The target is a bacterial cytochrome c-552/4 domain-containing protein, or possibly one domain of it: MRFTRLFISAAFLVTASAWNADAKPKYVGVDGCKCHKSEIADWERSAHAKAFDLLSPGKKETKKKKANLDPDKDYSSDSKCLQCHSIGYKEDGGFTDISSTPKLSGVGCEMCHGPGSEYRQIHKEKTTRFTRAEVKAAGQKFGSVDPEVCNSCHKHKDNPFRNDNFDVKEALKDSRAFHKLYPLEGNH

The starting design is a 68-residue minibinder: QEELESEMYDLFQKAVRLLYDKKHGKAGDKSEEEYQAIMKRMREVKEESGNKEEPDLYLFPLDLYEKQ

Co-folded model of the target and the binder:
Amino acid sequence: MRFTRLFISAAFLVTASAWNADAKPKYVGVDGCKCHKSEIADWERSAHAKAFDLLSPGKKETKKKKANLDPDKDYSSDSKCLQCHSIGYKEDGGFTDISSTPKLSGVGCEMCHGPGSEYRQIHKEKTTRFTRAEVKAAGQKFGSVDPEVCNSCHKHKDNPFRNDNFDVKEALKDSRAFHKLYPLEGNH
Amino acid sequence: QEELESEMYDLFQKAVRLLYDKKHGKAGDKSEEEYQAIMKRMREVKEESGNKEEPDLYLFPLDLYEKQ
């Protein structure tokens, strides 16, 4: 939800910089998260990182047939699939296609943590330690402590493999699904 | 309320570091005592916050990490 810009007048030209502080977060892709090397290495090995590849012909043929999908069809431009198999499809800075935005393919960092254009700038600042409230206000979500990021795909009505009984706490026990916890450095 | 959430986040980060150091053979002499003090304070923050579900979302991932 959005805005606190209630009323604008010429008298607010001196305060126009406050609106820049309210910029809507945009997706930046995994290269915008590259300081988190250990987390990225874990994620690269996960099924989530490879989720876009499943949209190719010949992948998961038995599962596709059971779901009344065509296993020989290329689903890589299907909008119902892309909303979960890529990051930020049809949103600012998000996935468009694999040739233009390859770093936004799969269930990447920003699917779980939110679009990173604003909170990554806070992470990069070294002058003061930031709070969880500040990065949350800048659009950061915290993955396992925000279970709706999981349910948004696993229970989504367009998911042909949706599990209405999906249990986030049980799913979190599979450490191969996402990165491990690592100490954070710097101003975290 | 935001002060308690900020404290919880800071305690979580300290707990992760202590667990990481223990798992990698870097635990100091007082690491276990410090970890237990952090866990005790996190449980107190949960009670003080009134938001029992949100503080629990910090404690559950730590429990999983500890058991790995």

The site combines charged target residues, including Arg132, Lys136 and Lys169, with the hydrophobic Val145 and Leu172 and a loop running from Lys180 to Glu185. The binder meets it with helices 1 and 3. Throughout, residues numbered up to 68 are the binder's, and higher numbers are the target's. All structures and outcomes are computed rather than measured, and real binding may differ. Each mutant is made from, and compared with, the working design, the best found up to that point.

## Mutant 1

Consider Leu57Met with Gln68Glu. Relative to the starting design, predicted affinity is raised. On helix 3, Leu57 rests against Val145, whereas the longer, flexible methionine also reaches Ser144 and Lys169. The terminal residue only grazes Ser175 and Lys180 in either form. Methionine's broader contact is therefore the likelier cause, although the edits are not tested separately. Both are carried forward.

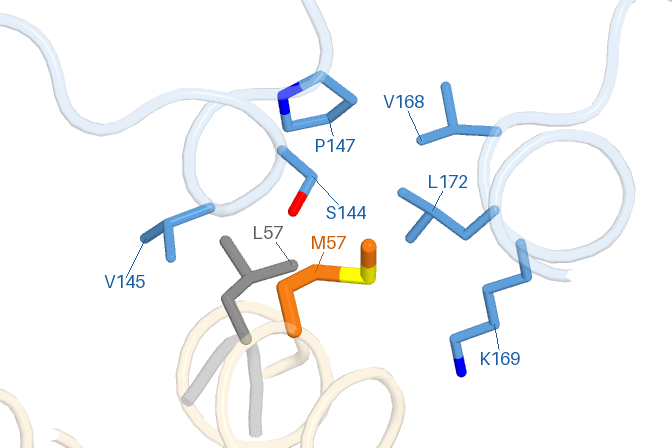
Leu57Met near target Ser144, Val145 and Lys169, with the old side chain gray, the new one orange and target residues blue. Here and below, any dashes link polar atoms that lie close in one sampled model; the text follows the consensus of the predictions, so the two can differ.

## Mutant 2

Once Met57Leu and Phe60His are introduced, the design is predicted to bind far more weakly. Phe60 lies against Lys169, Leu172 and Lys173, but the more polar histidine sits by Val145 and hydrogen-bonds to the Ser144 backbone. Leu57 also loses Lys169, and the binder shifts, separating Tyr9 from Arg132 and Phe142. Helix 3 may have lost a hydrophobic anchor. Neither edit is kept.

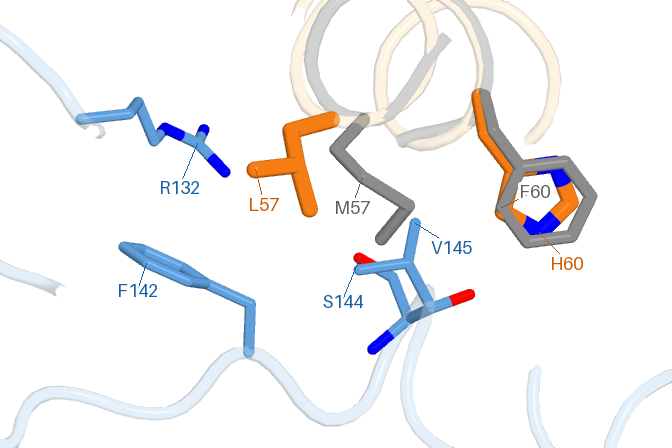
Met57Leu and Phe60His near target Arg132, Ser144 and Val145, with the old binder laid onto the new pose.

## Mutant 3

For Phe60Tyr with Pro61Gln, the computed binding outlook is positive. Tyrosine keeps a ring against Lys169 and trades contact with Leu172 and Lys173 for a hydrogen bond to the Lys169 backbone. Pro61 hardly meets the target, while glutamine bonds to the Ser144 backbone. Removing proline may also steady helix 3. Both edits enter the working design.

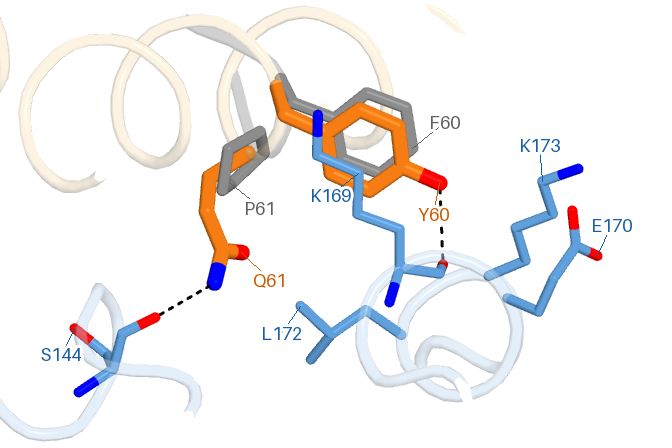
Phe60Tyr and Pro61Gln beside target Ser144, Lys169, Leu172 and Lys173.

## Mutant 4

In modelled binding, the Glu5Arg, Gln61Ser and Tyr65Gln mutant is improved. Gln65 preserves tyrosine's packing and backbone hydrogen bond with Leu181. Ser61 gives up the bond to Ser144, and Arg5, on helix 1, still touches Arg132 but replaces a salt bridge with like charges. These contacts do not explain the gain, though new ones elsewhere may compensate: Ser6 meets Arg132, and Glu68 pairs with Lys180. All three edits are retained.

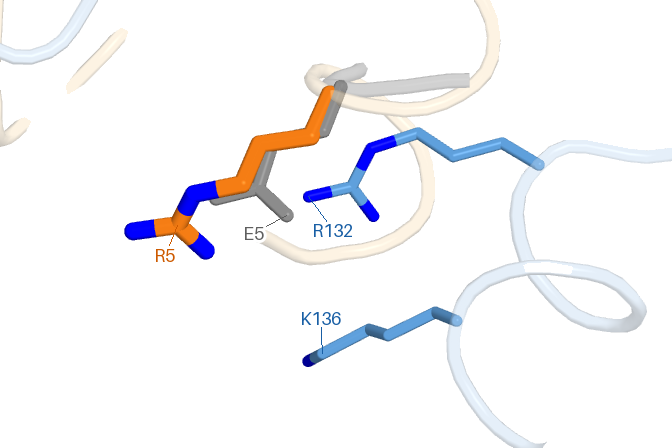
Glu5Arg beside target Arg132 and Lys136.

## Mutant 5

Consider Ser6Ile, Tyr20Phe and Glu54Asn. Against the working design, expected affinity is lowered. Phe20 preserves the ring contacts with Tyr182 and Pro183, but Ile6 largely loses serine's contact with Arg132. Asn54 exchanges packing against Val145 for a bond to its backbone, and removes a negative charge near a basic patch. Positions 6 and 54 seem the likelier causes, and all three edits are dropped.

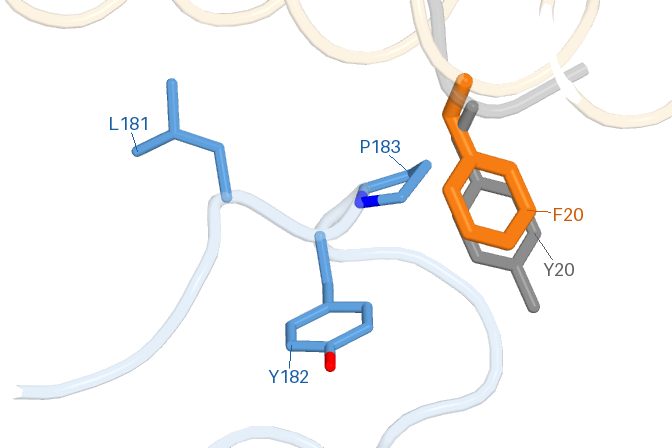
Tyr20Phe beside target Leu181, Tyr182 and Pro183.

## Mutant 6

With Arg5Asp and Tyr60Leu in place, predicted binding becomes weaker. Aspartate removes the like-charge pairing with Arg132 but forms no salt bridge. Leucine lies against Lys169 and Leu172, yet lacks the hydroxyl to reproduce tyrosine's bond to the target backbone. That loss plausibly outweighs any electrostatic relief, and the working design stands.

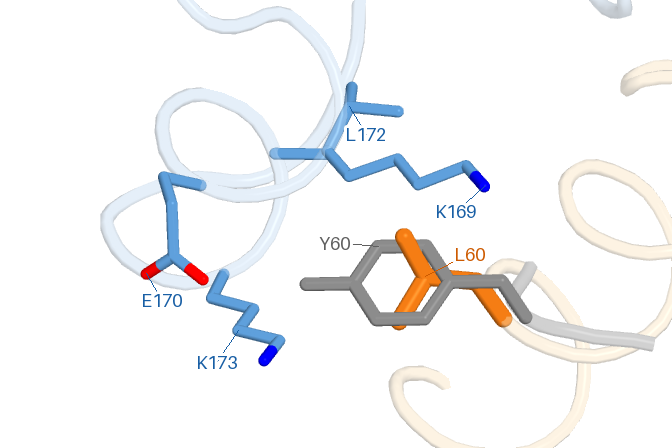
Tyr60Leu near target Lys169 and Leu172.

## Mutant 7

The predicted outlook for Tyr20Arg, Leu62Met and Leu64Glu is strongly negative. Arg20 leaves Tyr182 and Pro183 for Glu185, while Glu64 loses leucine's hold on Leu172 and Lys173. Position 62 has little contact either way. The binder adopts a different pose, perhaps because two nonpolar contact points become charged at once. The edits are discarded.

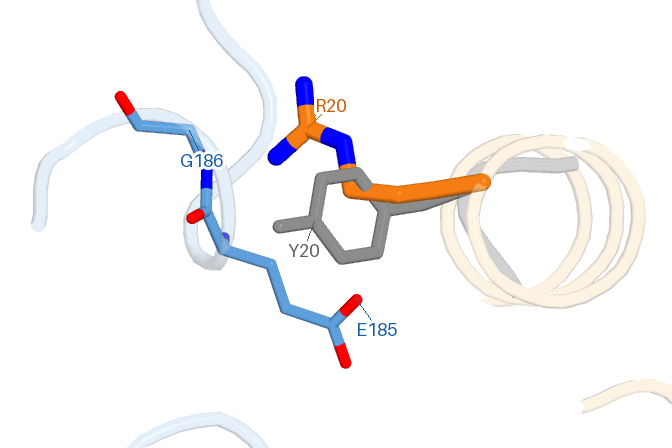
Tyr20Arg near target Glu185 and Gly186, with the old binder laid onto the new pose.

## Mutant 8

Binding-wise, the Phe12Glu and Glu53Gln mutant is predicted to be severely impaired. Phe12 sits against Leu181, whereas glutamate forms a salt bridge with Arg132, and Glu2 loses its bridges to Arg132 and Lys136. Gln53 lacks the contact that Glu53 makes with Pro147. The new charge pair appears a poor substitute for what is lost, and neither edit survives.

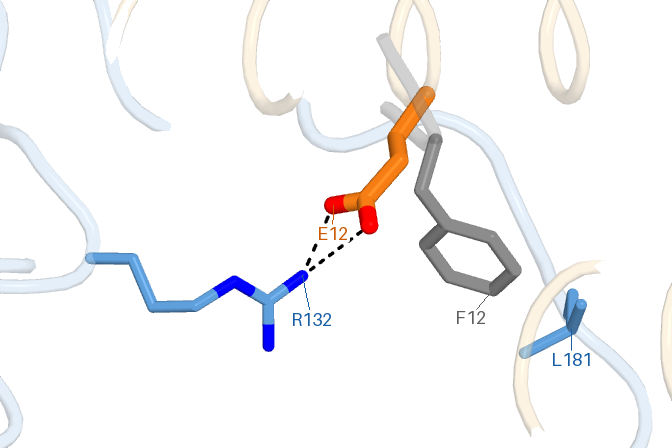
Phe12Glu with target Arg132 and Leu181.

## Mutant 9

Consider Gln13Leu with Gln65Val. Computed affinity falls below that of the working design. Leu13 still meets Leu184 and Val65 still meets Leu181, but valine's side chain cannot hydrogen-bond to the Leu181 backbone as both tyrosine and glutamine do. This probably contributes, as may the loss of the bridge from Glu68 to Lys180. Both glutamines stay.

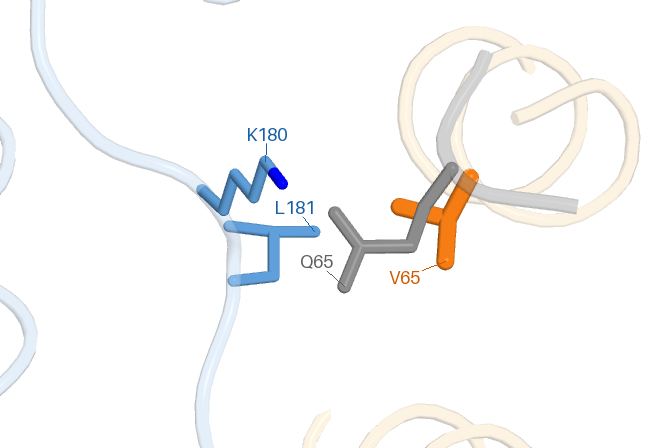
Gln65Val beside target Lys180 and Leu181.

## Mutant 10

Once Ser6Ala and Glu54Asp are made, the design is expected to be a weaker binder. Both side chains shrink, and their packing, against Arg132 and Val145 respectively, fades to a glancing touch. Because aspartate keeps the charge, reach may matter at position 54, though the effect of Ser6Ala cannot be separated. The edits are set aside.

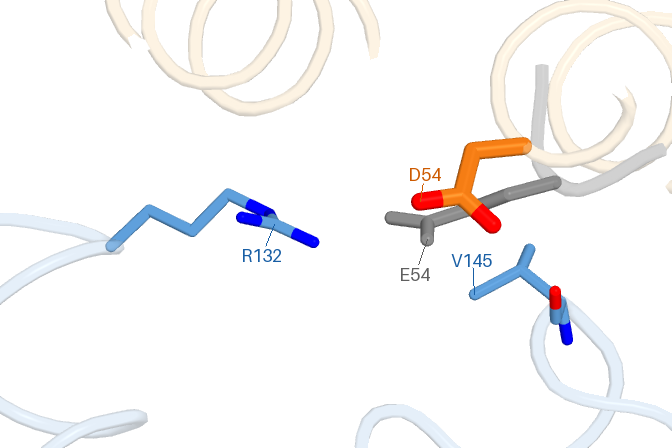
Glu54Asp near target Arg132 and Val145.

## Mutant 11

For Tyr9Arg, Glu53Ile and Leu64Gln, the modelled binding outlook is very poor. Tyr9 lies against Arg132 and Phe142, but arginine moves to Phe130 and Thr131, possibly repelled by Arg132. Ile53 loses Pro147, and the polar Gln64 leaves Leu172 and only brushes Lys173. Both helices thus lose contacts, and the pose shifts. None of these edits is adopted.

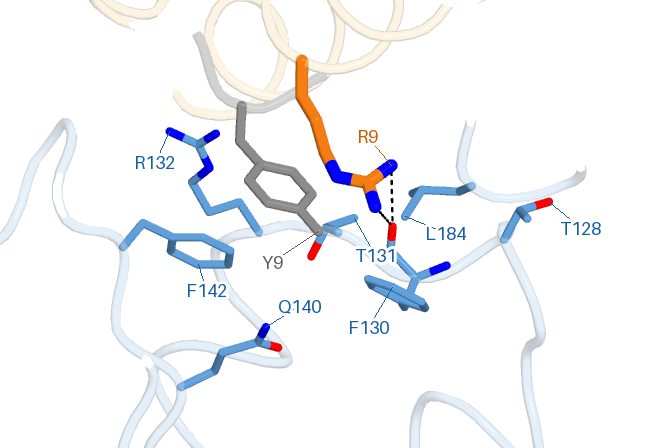
Tyr9Arg among target Phe130, Thr131, Arg132 and Phe142.

## Mutant 12

In predicted binding, the Glu53Phe and Glu68Arg mutant is greatly impaired. Despite its size, Phe53 loses Pro147 and finds no steady partner. Reversing the charge at position 68 breaks the salt bridge with Lys180, and arginine turns to Ser175 and the Leu172 backbone. Asp56 also loses its bridge to Lys169. Removing two acids probably suits this lysine-rich surface badly, and both glutamates remain.

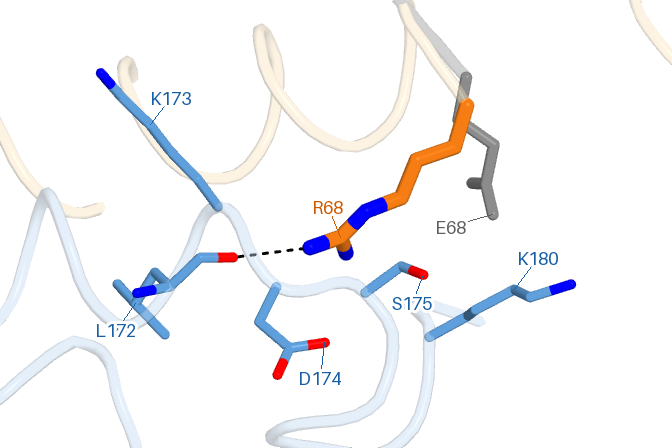
Glu68Arg near target Leu172, Ser175 and Lys180.

## Mutant 13

Consider Phe12Gln, Leu62Phe and Leu64Phe. Predicted affinity is sharply lowered. The binder cannot be placed reliably, so its new contacts are unknown. Glutamine may fail to replace Phe12 against Leu181, and a ring may fit poorly where Leu64 meets Leu172 and Lys173, but both ideas are conjecture. The working design is unchanged.

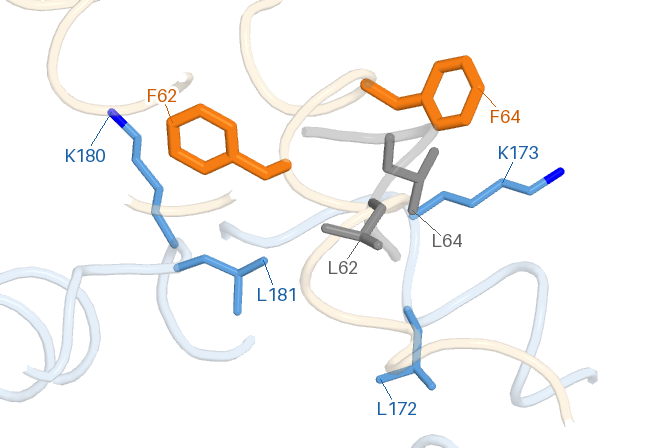
Leu64Phe and Leu62Phe with target Leu172, Lys173, Lys180 and Leu181.

## Mutant 14

After Ser6Gln and Met57Leu are introduced, modelled binding weakens. Gln6 trades packing against Arg132 for a bond to its backbone and contact with Thr131. Leu57 keeps methionine's partners, Val145, Pro147 and Lys169, so the local contacts explain little. Lost salt bridges elsewhere, from Glu2 to Lys136 and from Glu68 to Lys180, may contribute. Neither edit is retained.

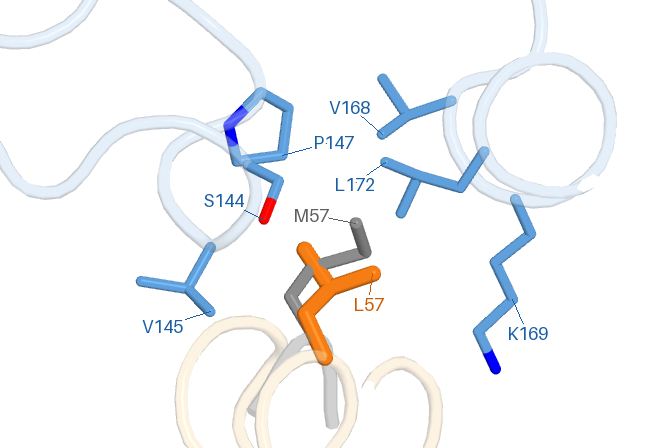
Met57Leu among target Val145, Pro147 and Lys169.

## Mutant 15

The computed outlook for Glu53Val with Tyr58Ile is strongly negative. Ile58 still touches Val145, as tyrosine does, but Val53 loses Pro147 and the neighbouring Glu54 loses Val145. Both new residues are beta-branched, which could unsettle helix 3. However, large losses also accompany glutamine, isoleucine and phenylalanine at position 53, suggesting that the glutamate itself matters. The edits are rejected.

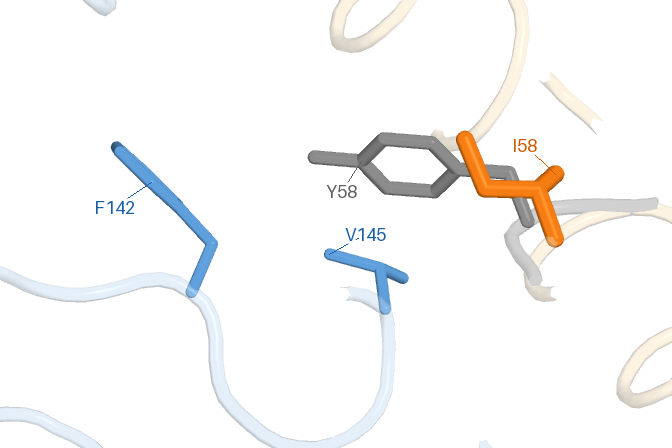
Tyr58Ile beside target Phe142 and Val145.

## Mutant 16

Binding-wise, the Phe12Val, Val16Phe and Arg17Leu mutant is expected to be much impaired. Positions 12 and 16 still touch Leu181, but Phe16 exchanges Tyr182 for Ser144 and Leu172. Leu17 loses arginine's contact with Pro183 and salt bridge to Glu185, landing by Lys169 and Lys173. The binder docks differently, probably because helix 1 no longer matches the target loop. These edits are not kept.

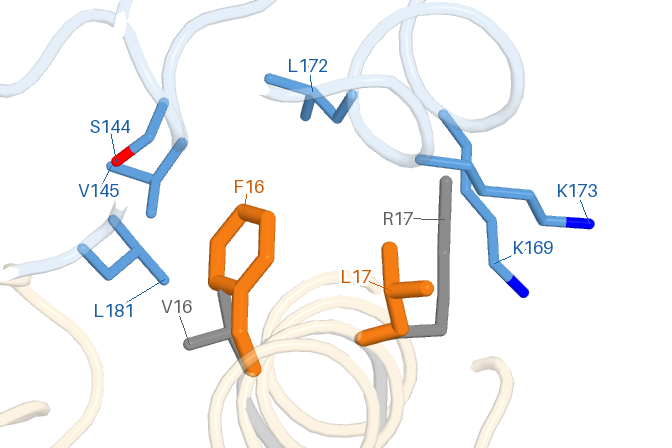
Val16Phe and Arg17Leu near target Lys169, Leu172 and Leu181, with the old binder laid onto the new pose.

## The resulting design

The best design overall is mutant 4, which is predicted to bind far better than the start. It carries Glu5Arg, Leu57Met, Phe60Tyr, Pro61Ser, Tyr65Gln and Gln68Glu: QEELRSEMYDLFQKAVRLLYDKKHGKAGDKSEEEYQAIMKRMREVKEESGNKEEPDMYLYSLDLQEKE

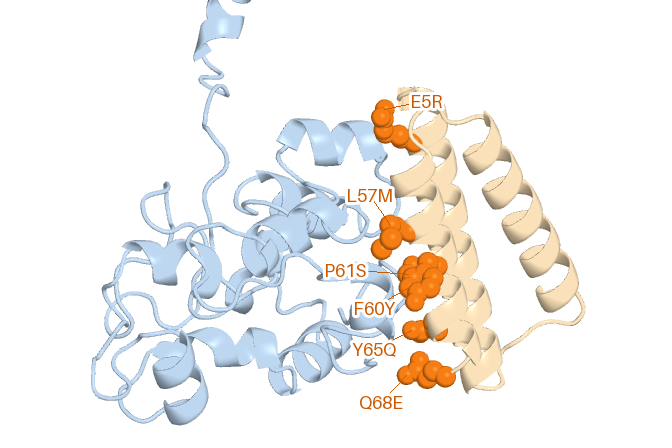
The final complex, with the target pale blue, the binder pale orange and side chains that differ from the start as orange spheres.

Every mutant combines edits, so preferences at single positions are inferences. On helix 1, the predictions favor aromatic residues at 9, 12 and 20, against target Phe142, Leu181 and Tyr182 respectively, together with a compact Val16 and with Arg17 paired to Glu185. Serine at position 6 fares better than the alternatives tried.

On helix 3, they favor methionine at 57 across Val145, Pro147 and Lys169, leucine at 64 against Leu172, and side chains that hydrogen-bond to the target backbone, as Tyr60 and Gln65 do. Acids at 2, 56 and 68 complement the target's basic residues, and glutamate at 53, beside Pro147, appears especially worth keeping.

The predictions disfavor polar or charged replacements for the aromatic and leucine contacts, the loss of those backbone bonds, and the removal of acids at 53 and 68. Charge matching alone is an incomplete guide: Arg5 is tolerated beside Arg132, whereas a salt bridge gained at the expense of Phe12 accompanies a large predicted loss.